# Designing a minibinder against HigA

The target was the killer suppression protein HigA from Bacillota, and the binder was a 94-residue minibinder.

Target sequence, possibly a single domain of the protein: MVVVGYGNNRTKKLCSDYKQARKLLGDLAAEKLFAALNFIENASTLNDVACFPAYHLHQLLGTQKDHFALDLGRKLGYRMTIKPDPPLSREDNNLDFNSKCSKVKCIIVVEVSNHYE

Starting binder: MEREFYASYRLRMFANLPPDERVEVLKRLLRLIKREINEVEERDESSDEERREQRERMKRVLLRQYIVFVQYLRQAGGDDSDDDYELFEMFLDD

This is the structural model for those sequences.
């Protein structure tokens, strides 16, 4: 099972209190957020999340290259930004995406944000 | 008692909702998860063993998730008349 932690108190409250999530994100995004959190907690590694097409798990670029993102529903524009804990080693970061995700059994939720475009 | 502790602990995420809303939210989440299970089953590819294995892993994650949310619903006082719970639980045990 993947262990889920939180990078700050705001994110922890959002992901631990459904009423707060609904208030800040709306009904549909709150549903997707809590479904995603429970999916991750029931995954054997992050690769199970990577294999679920609806989430479009991907590694971020540039200054956030140690972060991953997943989509919280079509057309809603919300995403969950996560990072492995501990951070991936340089060697593990050179693996293909699925092999890399298979190394991850603990993640930290860094942010839940609206990413419209 | 361990199962009760686990479900009660996770149910705290919904504790600030009125009881009726708690039940309705949990029912909506169950419908969402059930839909995702059905979509995974619809995408099955017949000849690729590696892809079939990935699909089975995804399905097992979704089934565990479904079982957990049914347990939350029952502890919140809701009625789950969905026969799939027992079949899913048996599938995960095998």
């Amino acid at each position: 099972m993947v262990v889920v932690g939180y990078g700050n108190n705001r994110t922890k409250k959002l992901c631990s209190d459904y009423k707060q999530a609904r208030k800040l994100l709306g009904d549909l995004a709150a549903e997707k957020l809590f479904a995603a959190l429970n999916f991750i907690e029931n995954a054997s590694t992050l690769n199970d999340v990577a294999c679920f097409p609806a989430y479009h798990l991907h590694q971020l670029l540039g200054t956030q290259k140690d972060h991953f993102a997943l989509d919280l529903g079509r057309k809603l524009g919300y995403r969950m930004t996560i990072k492995p804990d501990p951070p991936l080693s340089r060697e593990d970061n050179n693996l293909d995406f699925n092999s890399k995700c298979s190394k991850v059994k603990c993640i930290i939720v860094v942010e839940v944000s609206n990413h419209y475009e | 008692m361990e199962r009760e502790f686990y479900a009660s602990y996770r149910l705290r995420m919904f504790a600030n909702l009125p009881p009726d809303e708690r039940v309705e939210v949990l029912k909506r989440l169950l419908r969402l998860i059930k839909r995702e299970i059905n979509e995974v089953e619809e995408r099955d590819e017949s000849s690729d063993e590696e892809r079939r294995e990935q699909r089975e892993r995804m399905k097992r994650v979704l089934l565990r998730q479904y079982i957990v949310f049914v347990q939350y619903l029952r502890q919140a006082g809701g009625d789950d008349s969905d026969d799939d719970y027992e079949l899913f639980e048996m599938f995960l045990d095998d």

The site on HigA was mostly helical. It included the aromatic residues Y18, F34, F39 and F52, along with charged ones such as K19, R22, E31 and D48. The binder met it with an N-terminal loop and two helices.

All structures and outcomes here were computer predictions, and none came from an experiment. Each trial mutated the current lead, meaning the best design so far, and was compared with it.

## Trial 1: M58->S

M58->S gave a predicted gain. In the binder's second helix, methionine had packed against target F52. Serine kept that contact and added a hydrogen bond to the backbone of target C51, suggesting that a short polar side chain suited this spot. The variant became the current lead.

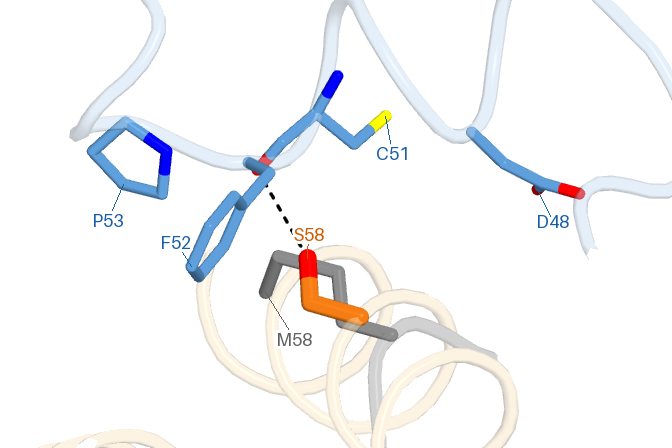
M58->S near target D48, C51, F52 and P53, with the old side chain gray, the new one orange and target residues blue. In every panel, a dashed line is a polar contact in that particular model; the description keeps to bonds found in a majority of the models.

## Trial 2: V61->A

With V61->A, predicted affinity was far lower. Valine, also in the second helix, had nestled among target F39, N42, A43 and D48. The alanine variant had no reliable placement on HigA, probably because a lone methyl group could not fill that space.

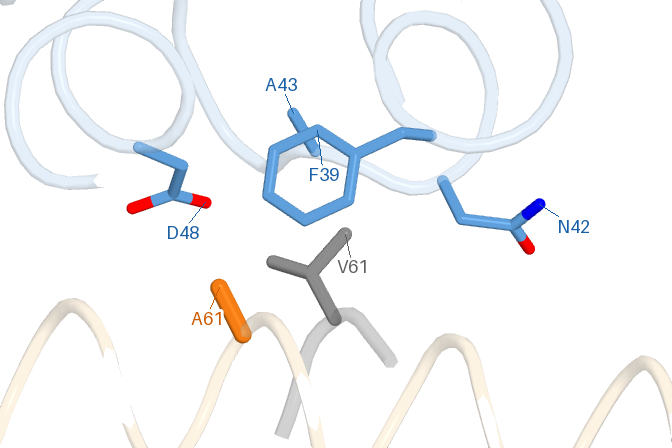
V61->A with target F39, N42, A43 and D48.

## Trial 3: V25->Q

V25->Q came out far behind in the prediction. From the first helix, valine had rested against target Y18, and without it the binding mode became uncertain. A longer, polar side chain was plausibly a poor partner for the aromatic ring.

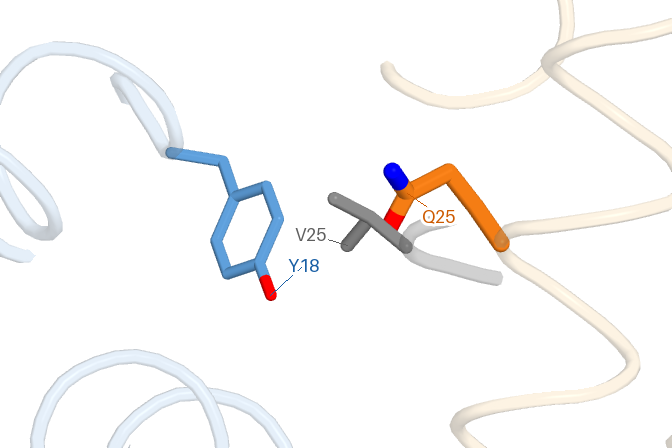
V25->Q beside target Y18.

## Trial 4: M13->E

M13->E caused a large predicted loss. This loop methionine had touched target S16 and F34 while its backbone hydrogen-bonded to that of target Y18. No convincing complex emerged with glutamate, perhaps because placing a charge against F34 was costly.

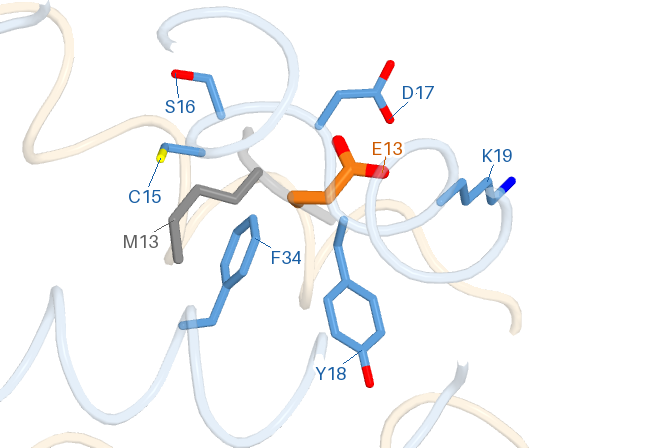
M13->E near target S16, Y18 and F34.

## Trial 5: R12->L

Predicted affinity decreased sharply with R12->L. The loop arginine had made no consistent contact with HigA, yet the leucine variant could not be placed with confidence. The contacts did not explain this result.

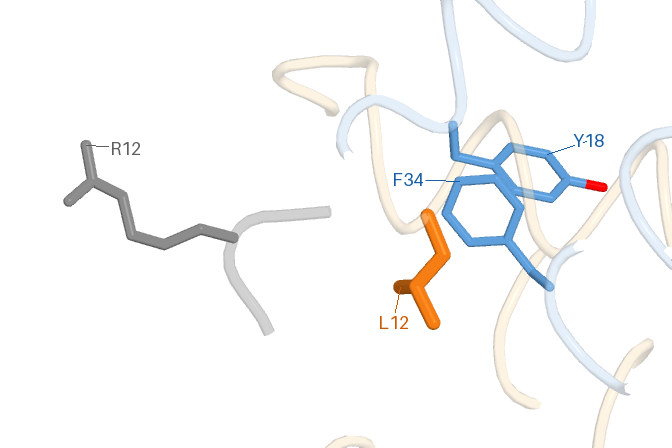
R12->L overlaid on the earlier design's pose, with target Y18 and F34.

## Trial 6: V40->L

V40->L scored below the current lead. Valine in the first helix had packed against target F52, whereas leucine only grazed it. The compact, beta-branched shape apparently fitted better than a longer hydrophobic side chain.

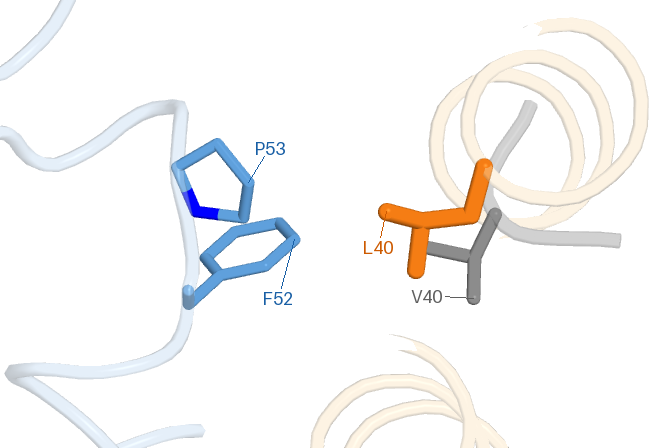
V40->L beside target F52 and P53.

## Trial 7: M13->P

M13->P increased predicted affinity. Proline retained the backbone hydrogen bond to target Y18 and the packing on F34, although the contact with S16 dropped away and binder F14 lost its own contact with F34. Its ring may have stiffened the loop while offering the nonpolar surface that glutamate had not. This variant became the current lead, carrying S58 and P13.

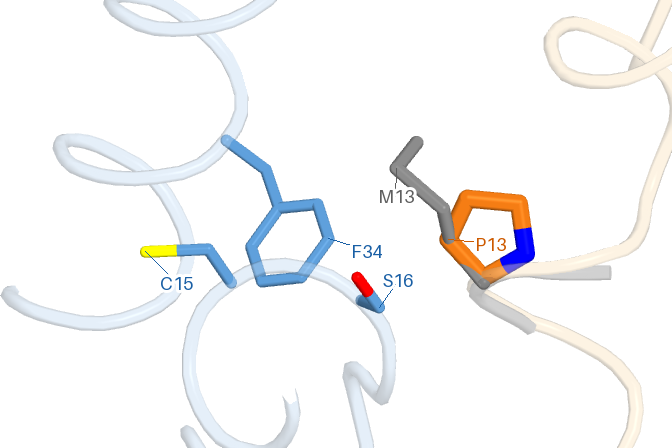
M13->P with target C15, S16 and F34.

## Trial 8: V61->A

On the proline-containing lead, V61->A produced a large predicted loss. Valine had still been packed against target F39, N42, A43 and D48, and alanine again left the complex poorly defined. The altered loop evidently could not compensate.

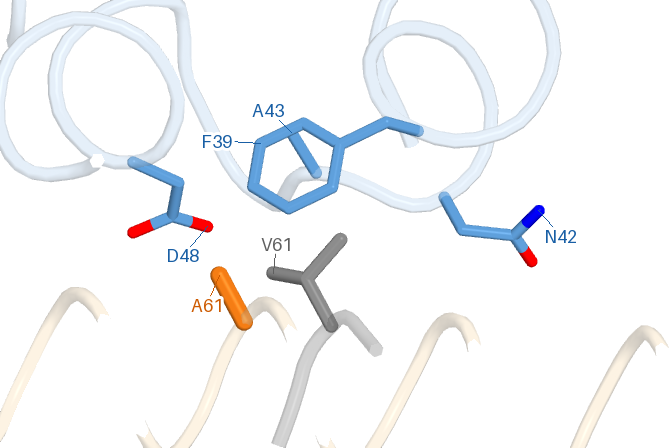
V61->A among target F39, N42, A43 and D48.

## Trial 9: N16->S/V68->H

N16->S/V68->H scored far below the current lead. In the loop, N16 had hydrogen-bonded to target D17 and lain against D17 and K19. In the second helix, V68 had only brushed target N38 and N42. The double mutant had no dependable binding mode, and this trial alone could not separate the two effects.

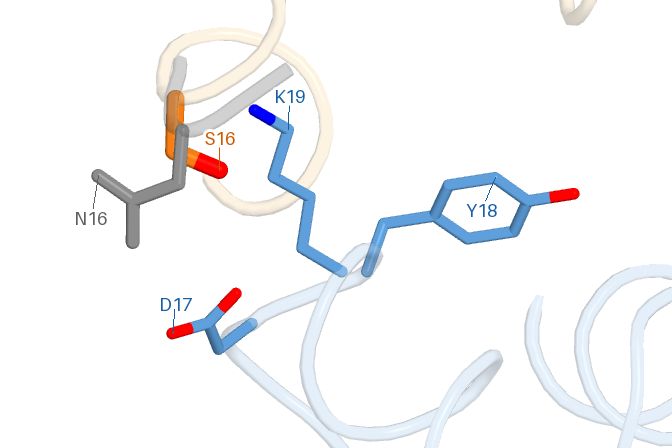
N16->S near target D17, Y18 and K19.

## Trial 10: R3->A

R3->A left predicted affinity about the same. Neither side chain made a lasting contact with HigA from this position near the N-terminus. The current lead kept its arginine.

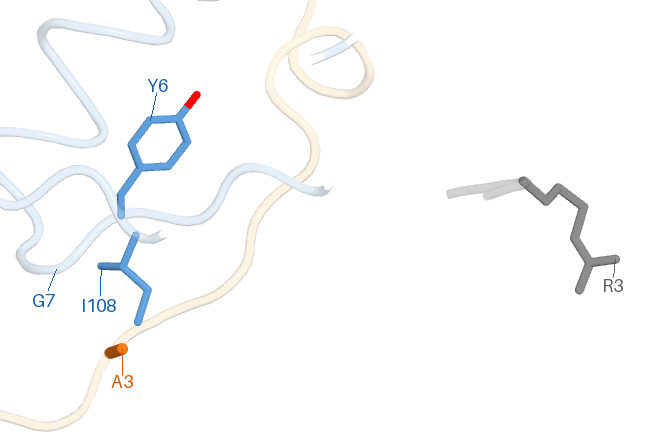
R3->A with target Y6, G7 and I108, the old binder overlaid on the new pose.

## Trial 11: V25->R/Q65->Y

Predicted affinity was much lower for V25->R/Q65->Y. V25 had packed on target Y18. Q65, in the second helix, had hydrogen-bonded to the backbone of target A35 and rested on N38 and F39. The variant's position on HigA was uncertain. Both replacements were bulkier, and arginine may have shared glutamine's poor fit at position 25, but neither was tested alone.

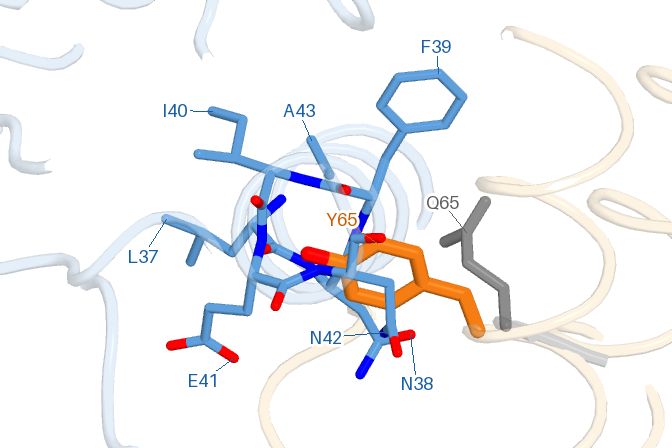
Q65->Y overlaid on the earlier design's pose, near target N38, F39 and N42.

## Trial 12: L32->I/V61->A

L32->I/V61->A fell far behind in the prediction. L32, in the first helix, had leaned on target K32, while V61 had filled its usual place by target F39, N42, A43 and D48. No credible arrangement was found for the variant. Because V61->A alone had already caused a large predicted loss, the trial said little about isoleucine.

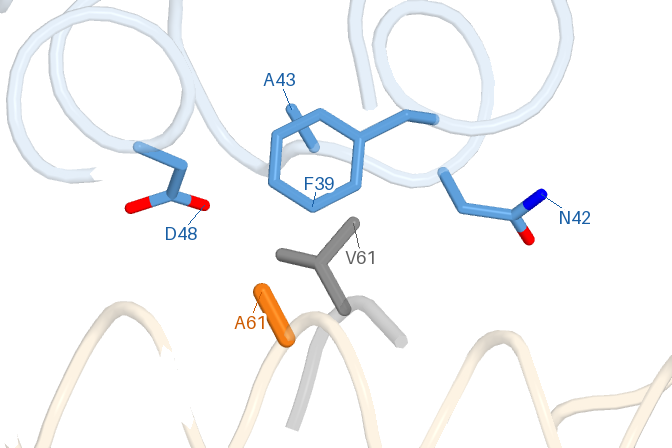
V61->A next to target F39, N42, A43 and D48.

## Trial 13: N16->D/E21->L

N16->D/E21->L brought a steep decrease in predicted affinity. N16 had hydrogen-bonded to target D17, and E21 in the first helix had formed a salt bridge with target R22. The resulting complex was too uncertain to interpret. Aspartate might have repelled D17, and leucine could not pair with R22, so either could have contributed.

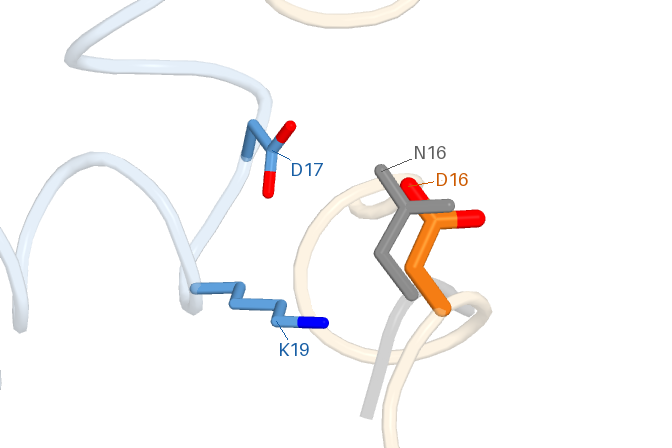
N16->D overlaid on the earlier design's pose, with target D17 and K19.

## Trial 14: L17->V/R28->Q

L17->V/R28->Q led to a large predicted loss. Loop residue L17 had packed on target Y18 and K19. R28, in the first helix, had packed and formed a salt bridge with target E31, though it also lay near the like-charged R22. The variant had no well-supported pose. Shorter reach at 17, lost charge at 28, or both may have been responsible.

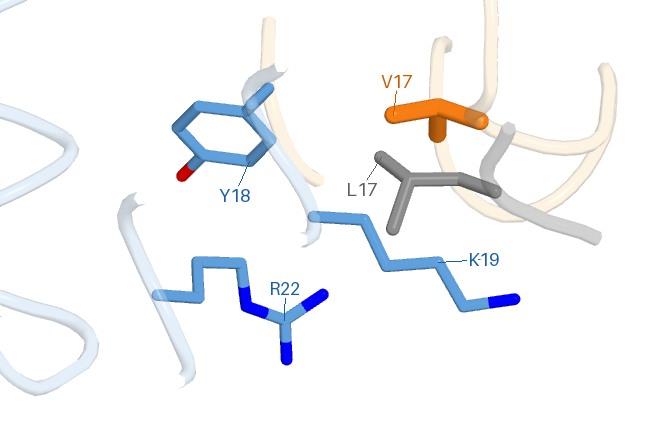
L17->V near target Y18, K19 and R22.

## Trial 15: R43->L/Q65->G

R43->L/Q65->G came out ahead in the prediction. At loop position 43, both arginine and leucine merely skimmed target P53. Glycine at 65 gave up glutamine's contacts with target A35, N38 and F39, and instead hydrogen-bonded to N38 through its backbone. Elsewhere, binder S8 gained a hydrogen bond to target E41, and binder L32 gained packing on target E31 and A35.

Removing the side chain at 65 may have let the helices settle closer to HigA, although neither mutation could be credited alone. Both entered the current lead.

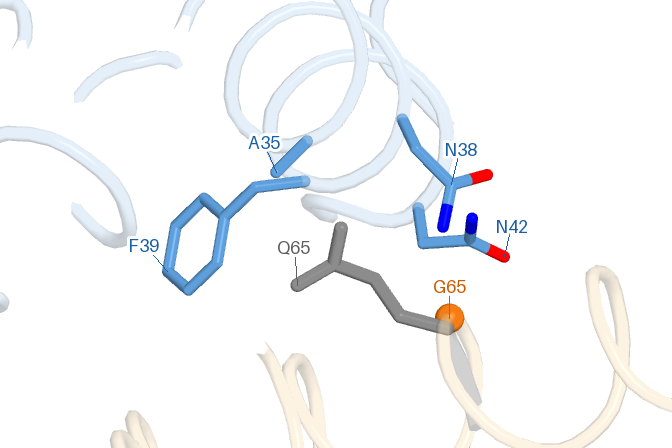
Q65->G with target A35, N38, F39 and N42.

## Trial 16: N16->S

N16->S made essentially no difference to predicted affinity. Serine preserved the hydrogen bond to target D17 and the packing on K19, while binder S8 lost its bond to target E41. This tolerance pointed toward V68->H as the likelier problem in trial 9, although the lead had changed since then. Asparagine was retained.

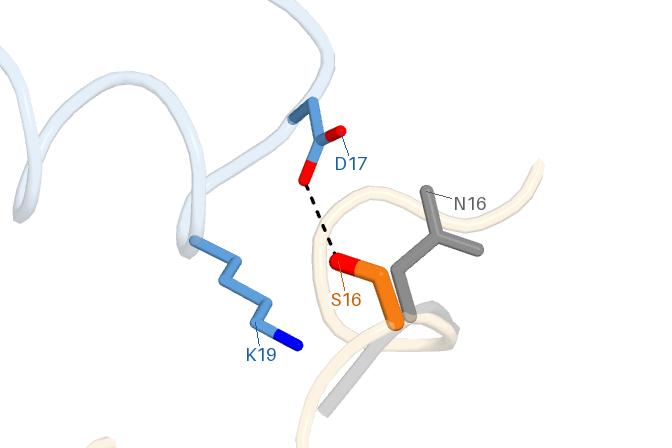
N16->S beside target D17 and K19.

## Trial 17: V40->Y/L62->I

V40->Y/L62->I scored well below the current lead, a large predicted loss. V40 had packed on target F52, and L62 in the second helix on both F39 and F52. The variant could not be positioned reliably. Tyrosine may have been too big where leucine had already fitted poorly, but isoleucine's different branching could also have mattered.

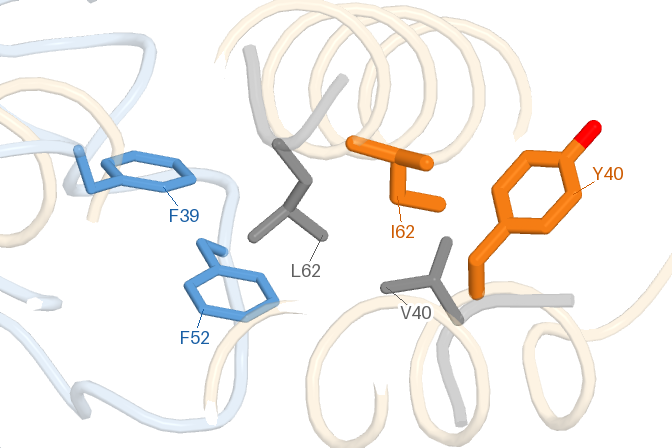
V40->Y/L62->I overlaid on the earlier design's pose, with target F39 and F52.

## The final design

The best design came from trial 15 and carried M13->P/R43->L/M58->S/Q65->G. Its predicted affinity was far higher than that of the starting binder, and its interface was modelled with confidence.

Final sequence: MEREFYASYRLRPFANLPPDERVEVLKRLLRLIKREINEVEELDESSDEERREQRERSKRVLLRGYIVFVQYLRQAGGDDSDDDYELFEMFLDD

In this model, the binder's N-terminal loop also made contacts that no trial tested directly. Binder E4 and Y6 met target Y6, binder Y6 also hydrogen-bonded to target K12, and binder F5 packed on target D85 and I108.

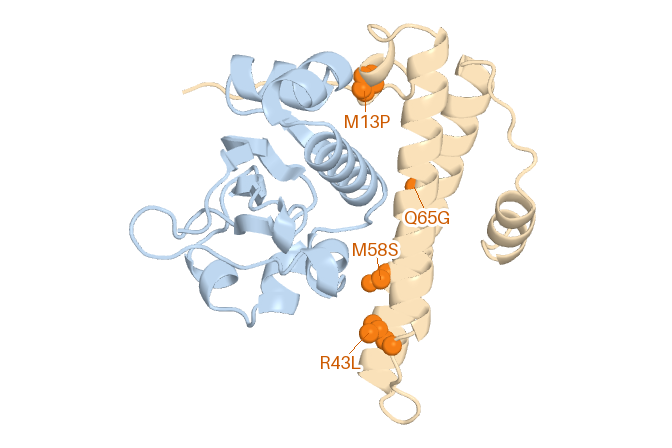
The final complex, with the target pale blue, the binder pale orange and side chains that differ from the start shown as orange spheres.

## What HigA wants from a binder

The predictions favored closely fitted nonpolar side chains against HigA's aromatic residues. The clearest cases were binder V61 by target F39, V25 on Y18, V40 on F52 and P13 on F34. Binder L17, L32 and L62 extended this packing but were never mutated alone.

Small residues were favored at two places in the second helix: serine at 58, reaching the backbone of target C51, and, less certainly, glycine at 65 beside target N38. Binder position 16 accepted either asparagine or serine as a neutral partner for target D17. Salt bridges from binder E21, R28 and R57 to target R22, E31 and D48 persisted, though their individual value was unresolved.

The predictions argued against shrinking V61, enlarging V40, or putting a long polar side chain at 25 or a negative charge at 13. They also favored keeping R12, even though it had no steady contact with the target.